# Tuning a minibinder against a DUF4123 domain-containing protein

The target is a DUF4123 domain-containing protein from Prevotellaceae, and the sequence used may represent just one domain. Its binding site combines the N-terminal segment, a loop rich in charged residues, and hydrophobic side chains from nearby strands and helices.

Target: MNILENQVLLNGKDIWTEYHVFLREEKAGEQKNLEALLTPAKMKAHVAVAFREEDGEKYSDRLLPRSEARDIKLHFAIMADSKAQFLQRYRRFVQALKTGNDGWLVWTFPTLGFEMRTFLTEFTPFDALTNLWVEEAHCGALHATFREPKPSF

Starting 70-residue minibinder: MDELIKELEEEMKDGSEEARDAFEKIVEAIDDGDSDKIRDAAMKFAEIFKQQYPFGYTVKLVKFLRKYLQ

Predicted complex (target, then binder):
Amino acid sequence: MNILENQVLLNGKDIWTEYHVFLREEKAGEQKNLEALLTPAKMKAHVAVAFREEDGEKYSDRLLPRSEARDIKLHFAIMADSKAQFLQRYRRFVQALKTGNDGWLVWTFPTLGFEMRTFLTEFTPFDALTNLWVEEAHCGALHATFREPKPSF
Amino acid sequence: MDELIKELEEEMKDGSEEARDAFEKIVEAIDDGDSDKIRDAAMKFAEIFKQQYPFGYTVKLVKFLRKYLQ
């Protein structure tokens, strides 16, 4: 039985099958990655006019609501059966994130019916090294931030 | 193994009643020492958990489930 297949696709590839990577929580049943994925984009500010002799602000009768780009921070775990296998999977996954498809990273979440088009902006560098050197552990954490320039919500 | 189970029980403390009950059945099967019952309970839990918390996995939970579902 495969518990992690078809949960997270990156540019059409299942990250569990390809890299043994999954979206990781600190406690079973937490949903911090899901919360990050489903947090709506912020709205761009509307233009206001404020006169010194009047209270408050004035806005146009026609507001043109537009969304900002959004940043999504995701937390991954990488699992392996040996240190050598871990380093290979880690390197492959990091390279996939940096390279993408002409830099683009299209994430698909089949259970959510949700897709987002992003690019990598940064890694959080510490957690993978800490987990790599944990006694007999062949697992590590990787945190990365992605920017979605045109959020669907 | 007993330490992993205790940690997972604590992790599951705030989970749904259905998920917690299914996890308890795995623990009961382990106490009984019946390999077929353990596998069956683990499969039922895995189905419930995947349905309810498809993004709620921890490394400990994945290691635990892979041990009894393989």

All structures and changes in binding described here were computed, not measured. Each round made substitutions in the incumbent, the best binder so far, and was judged against it. Residues belong to the binder unless assigned to the target.

## Round 1: F55L/G56S/Y57F

In the binder's interface loop, Phe55 lay against target Leu23, Leu34, Phe109 and Leu112. Gly56 and Tyr57 made backbone hydrogen bonds to target Gly29 and Glu25, respectively. The substitutions were predicted to impair binding severely. No reliable pose emerged, leaving the cause unclear.

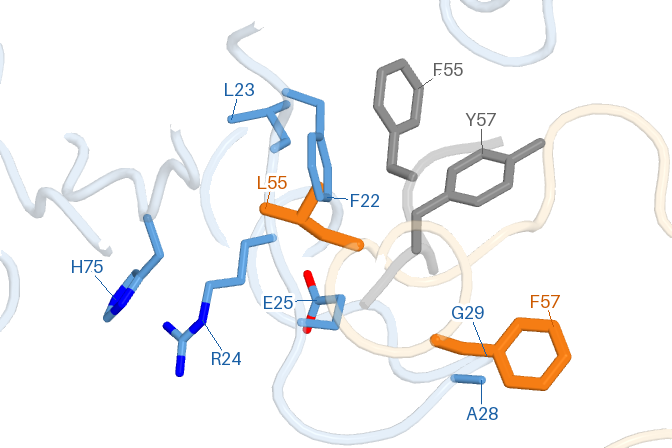
F55L and Y57F overlaid on the earlier pose near target Phe22, Leu23 and Glu25, with old side chains gray, new ones orange and target residues blue. Throughout, dashed lines are the polar contacts of just the one model drawn; the description keeps to bonds found in a majority of the models.

## Round 2: E3R/G56S/T58S

Glu3, in helix 1, had no steady contact. Gly56 bonded to target Gly29, and Thr58 rested on target Lys27 and Ala28. Binding was predicted to improve, making this the incumbent.

Ser56 kept the backbone bond and added one to the backbone of target Glu30. Ser58 retained its neighbors, and Arg3 stayed off the interface. The added bond may explain the gain, though no substitution was tested alone.

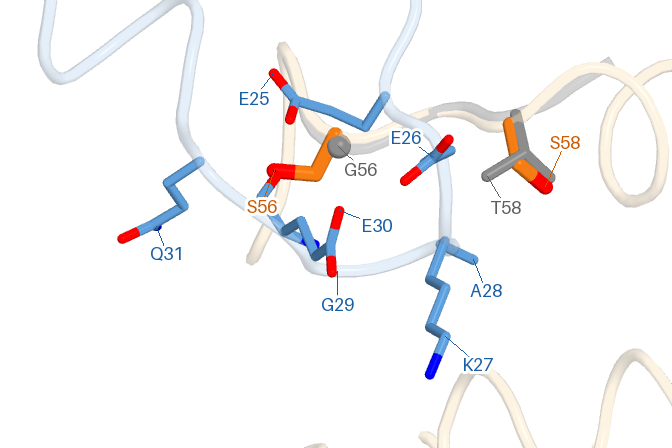
G56S and T58S beside target Lys27, Ala28, Gly29 and Glu30.

## Round 3: V62Y/K63E/R66M/Q70N

In helix 4, Val62 met target Leu4, Phe22 and Met79, and Lys63 met target Ala137. Arg66 and terminal Gln70 only grazed the target. By the model, this variant was less likely to bind.

Tyr62 reached target Ile3 and Trp16 but lost Phe22, while Leu65 lost target Ile3. The larger ring may have disturbed a snug fit.

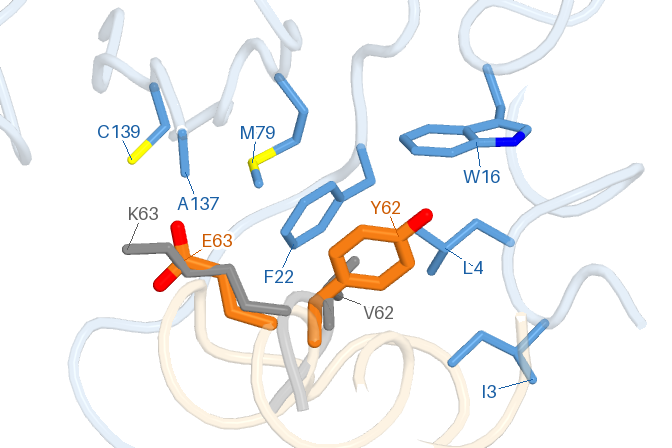
V62Y and K63E near target Trp16, Phe22, Met79 and Ala137.

## Round 4: K50Y/P54K/S58P/R66G

Ser58 contacted target Lys27 and Ala28, whereas Lys50, Pro54 and Arg66 were peripheral. Predicted binding fell sharply, and no dependable complex was modelled. Moving a proline within the loop and putting glycine in a helix could both have unsettled the backbone.

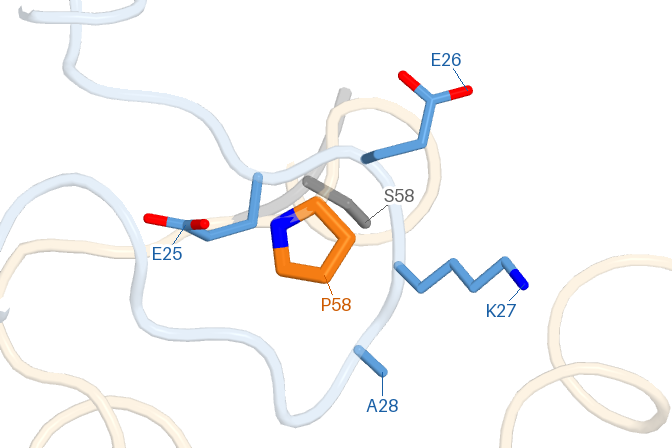
S58P beside target Glu25, Lys27 and Ala28.

## Round 5: E11K/A46V/F49I/K63E

Glu11 lay against target Lys27 and hydrogen-bonded to the backbone of target Ala28. In helix 3, Ala46 brushed target Ile3 and Phe49 touched target Ala28; Lys63 touched target Ala137. The model rated the variant far less likely to bind.

Val46 and Ile49 both met target Ile3, but Lys11 lost the hydrogen bond. The charge reversals may also have hurt, placing lysine near target Lys27 and glutamate near target Glu135.

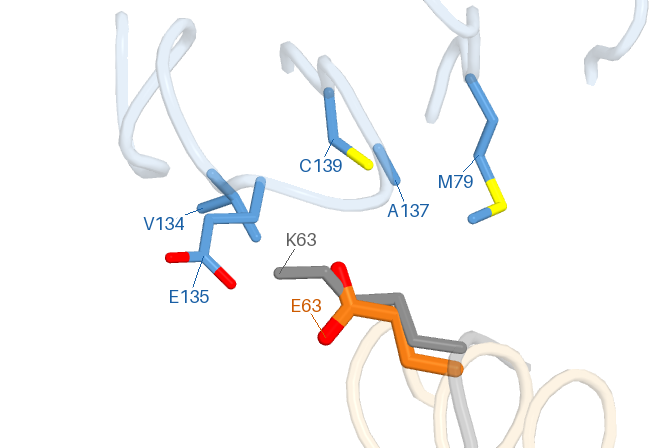
K63E near target Met79, Glu135 and Ala137.

## Round 6: Y57F/V59P/L61G

Tyr57 contacted target Ile3, Leu4 and Phe22. Early in helix 4, Val59 touched target Arg24 and Cys139, and Leu61 touched target Ala28. A large impairment of binding was predicted.

Phe57 preserved the tyrosine's contacts, but Pro59 lost target Arg24 and Gly61 made no steady contact. Lost packing and a less stable helix are plausible causes, as is the missing hydroxyl.

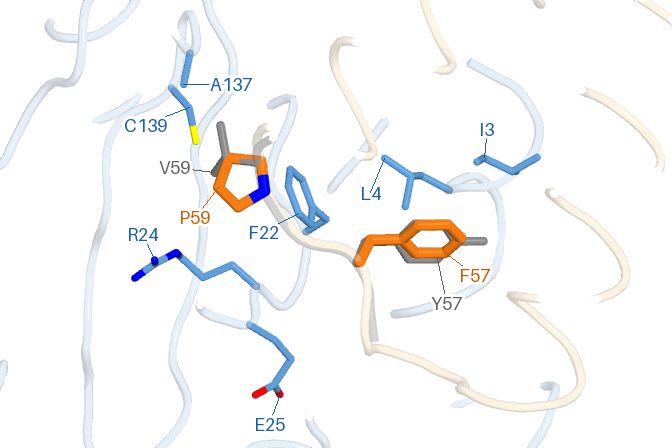
Y57F and V59P near target Leu4, Phe22, Arg24 and Cys139.

## Round 7: A46P/Y57T/S58P

Ala46 skimmed target Ile3, Tyr57 packed against target Ile3, Leu4 and Phe22, and Ser58 against target Lys27 and Ala28. Binding became much less likely, by the model.

Thr57 gained a backbone bond to target Leu23, but Pro58, Glu11 and Phe49 all lost target Ala28. The prolines probably distorted the surface holding the target's loop.

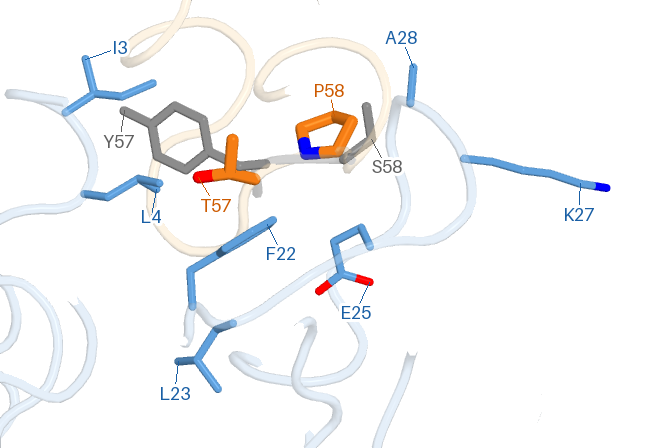
Y57T and S58P near target Phe22, Leu23, Lys27 and Ala28.

## Round 8: E11K/S58T/L65I

Glu11 and Ser58 both touched target Lys27 and Ala28, while Leu65, in helix 4, met target Ile3. These substitutions were predicted to impair binding greatly.

Ile65 kept its contact, Thr58 shifted toward target Glu25, and Lys11 again lacked the hydrogen bond. Since the starting design accommodated threonine at 58, Lys11 is a likelier suspect, although Ile65 cannot be excluded.

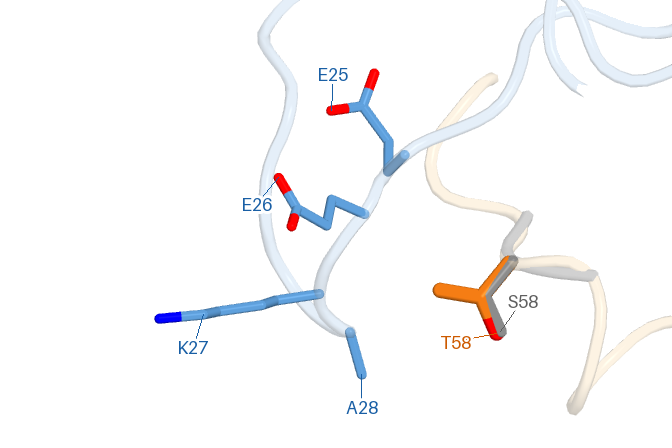
S58T beside target Glu25, Lys27 and Ala28.

## Round 9: E11N/S56A/V62T/Q70I

Glu11 and Ser56 bonded to the backbone of target Ala28 and Glu30, respectively. Val62 contacted target Leu4, Phe22 and Met79, and Gln70 grazed target Met1. The variant was predicted to bind less well.

Both bonds disappeared, and Thr62 lost target Leu4. Asparagine may be too short at 11, and alanine has no hydroxyl to offer at 56.

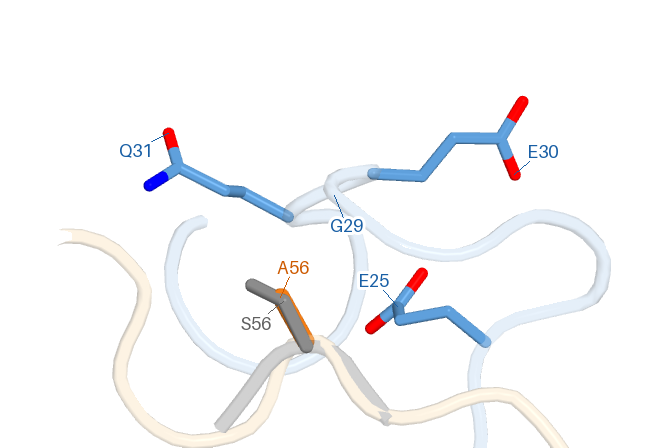
S56A beside target Gly29, Glu30 and Gln31.

## Round 10: E11M/F55V/L65I/R66H

Phe55 now sat among target Gln7, Val8, Leu23, Phe109 and Leu112. Glu11 held the target's loop, Leu65 touched target Ile3, and Arg66 was peripheral. Modelled binding was heavily impaired.

Val55 packed against only target Leu112, though its backbone bonded to target Gln7. Met11 lost the bond to target Ala28, and Ser56 lost the bond to target Gly29. Valine may be too short to fill this hydrophobic patch.

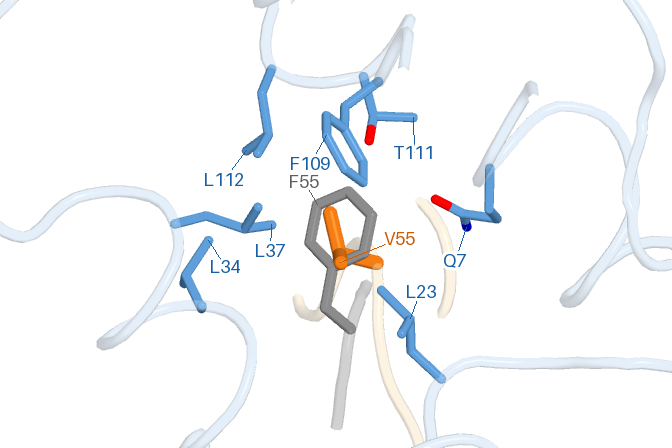
F55V near target Gln7, Leu23, Phe109 and Leu112.

## Round 11: M12I/F55H/Q70I

Met12, in helix 1, touched target Ala28, Phe55 occupied the hydrophobic patch, and Gln70 brushed target Met1. Predicted binding was essentially unchanged, and the incumbent stayed.

Ile12 made only glancing contact and Ile70 no steady one. His55 retained target Gln7, Leu23 and Leu112, suggesting that a smaller, more polar ring can reach enough of the patch.

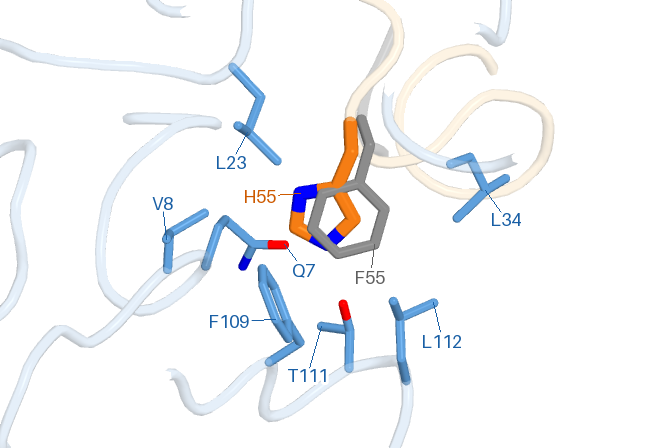
F55H near target Gln7, Leu23, Phe109 and Leu112.

## Round 12: M12E/Y57Q/S58Y/R66V

Met12 and Ser58 bordered target Ala28, Tyr57 covered target Ile3, Leu4 and Phe22, and Arg66 sat at the rim. By the model, binding was far less likely, with no trustworthy pose. Removing the ring at 57 while adding bulk at 58 may have spoiled the loop's fit.

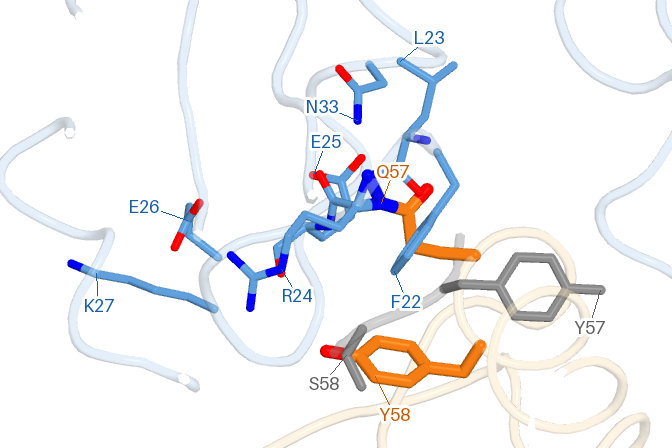
Y57Q and S58Y near target Phe22, Glu25 and Lys27.

## Round 13: F49K/S58N/V59W/V62E

Phe49 and Ser58 touched target Ala28, Val59 touched target Arg24 and Cys139, and Val62 touched target Leu4, Phe22 and Met79. The prediction was a steep loss of binding, and the pose was uncertain. Charges at two hydrophobic contacts and a bulky tryptophan are all possible causes.

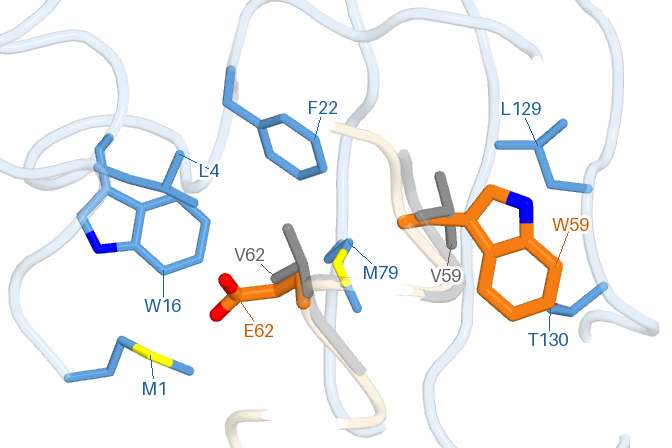
V59W and V62E near target Leu4, Phe22, Met79 and Leu129.

## Round 14: S56N/V62N/L65I

Ser56 bonded to target Gly29 and Glu30, while Val62 and Leu65 met target Leu4 and Ile3, respectively. The variant was predicted to impair binding substantially.

Asn56 touched more residues but lost the bond to target Glu30. Asn62, like Thr62, lost target Leu4, suggesting that small polar side chains suit this greasy surface poorly.

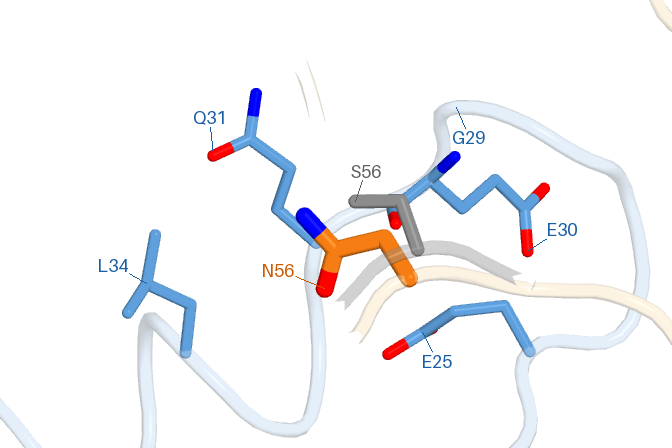
S56N beside target Glu25, Gly29, Glu30 and Gln31.

## Round 15: E11S/Y57I/L61M

Glu11 and Leu61 both contacted target Ala28, and Tyr57 lay on target Ile3, Leu4 and Phe22. This combination was much less likely to bind, by the model.

Met61 kept its contact, but Ser11 scarcely reached the target and Ile57 lost target Leu4. Both shorter side chains probably left gaps.

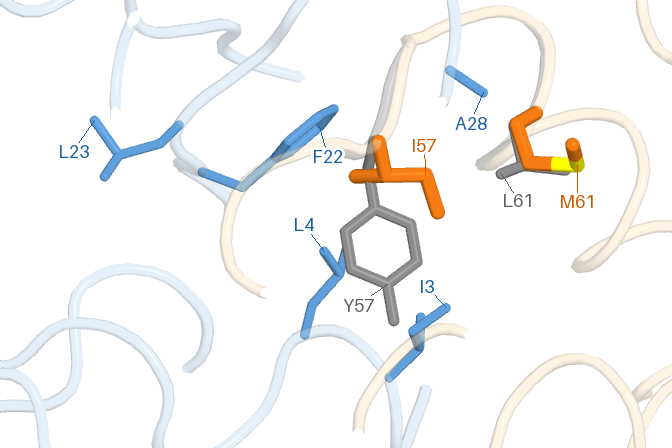
Y57I and L61M near target Ile3, Leu4, Phe22 and Ala28.

## Round 16: E11Q/R66W/Q70W

Glu11 bonded to target Ala28 beside target Lys27, while Arg66 and Gln70 made only slight contact. Binding was predicted to weaken.

Gln11 kept the bond, Trp66 packed against target Met1 and Trp16, and Tyr53 lost target Gly29. The contacts offer no clear explanation, but losing the negative charge near target Lys27 may matter.

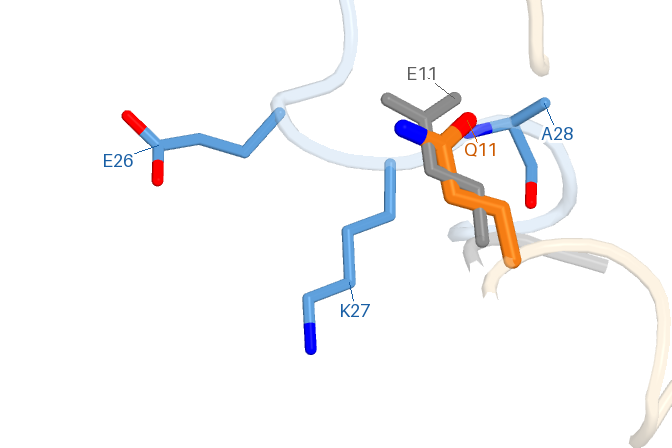
E11Q beside target Glu26, Lys27 and Ala28.

## Round 17: G15L/F55L/V59T/Q70N

Gly15, in a loop, had no steady contact, and Phe55 filled the hydrophobic patch. Val59 touched target Arg24 and Cys139, and Gln70 grazed target Met1. These substitutions were predicted to improve binding, and the variant became the incumbent.

Leu55 kept target Gln7, Leu23, Phe109 and Leu112. Leu15 brushed target Ala28 and Gly29, and Thr59 kept target Cys139. Tyr57 gained a hydrogen bond to target Gln7, and Phe49 regained target Gly29. The loop may have seated better, though no single substitution can be credited. F55L and G56S were both in this design, which casts suspicion on Y57F in round 1.

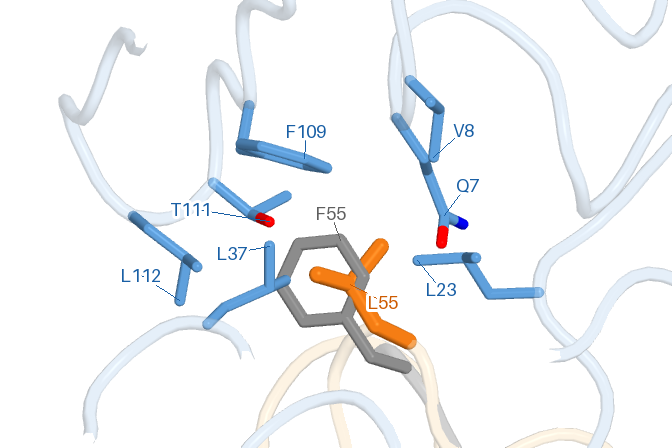
F55L near target Gln7, Leu23, Phe109 and Leu112.

## The final design

The best design came from round 17 and carried E3R/G15L/F55L/G56S/T58S/V59T/Q70N. It was predicted to bind better than the start, with a confidently modelled interface.

Final sequence: MDRLIKELEEEMKDLSEEARDAFEKIVEAIDDGDSDKIRDAAMKFAEIFKQQYPLSYSTKLVKFLRKYLN

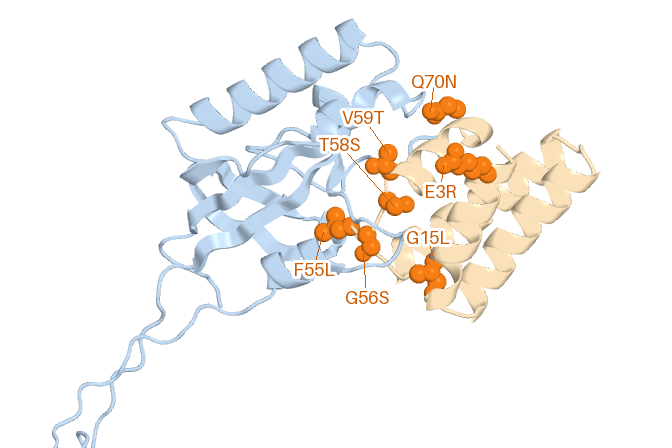
The final complex, with the target pale blue, the binder pale orange and side chains that differ from the start as orange spheres.

## What this target wants

The predictions favor a binder whose loop at 55–58 pairs with the backbone of target Glu25 and Gly29. Position 55 suits leucine or a ring reaching target Leu23 and Leu112. Serine at 56 adds a bond to target Glu30, tyrosine at 57 covers target Leu4 and Phe22, and a small residue at 58 fits against target Lys27 and Ala28.

Around that loop, they favor glutamate at 11 for its reach and charge, Phe49 and Leu61 against target Ala28, valine or threonine at 59, compact hydrophobic Val62, and Leu65 against target Ile3.

They disfavor new prolines in the loop or helices, glycine in helix 4, replacing Glu11 or Tyr57, and polar or bulky residues at 62. Because substitutions always came in groups, each of these preferences remains an inference.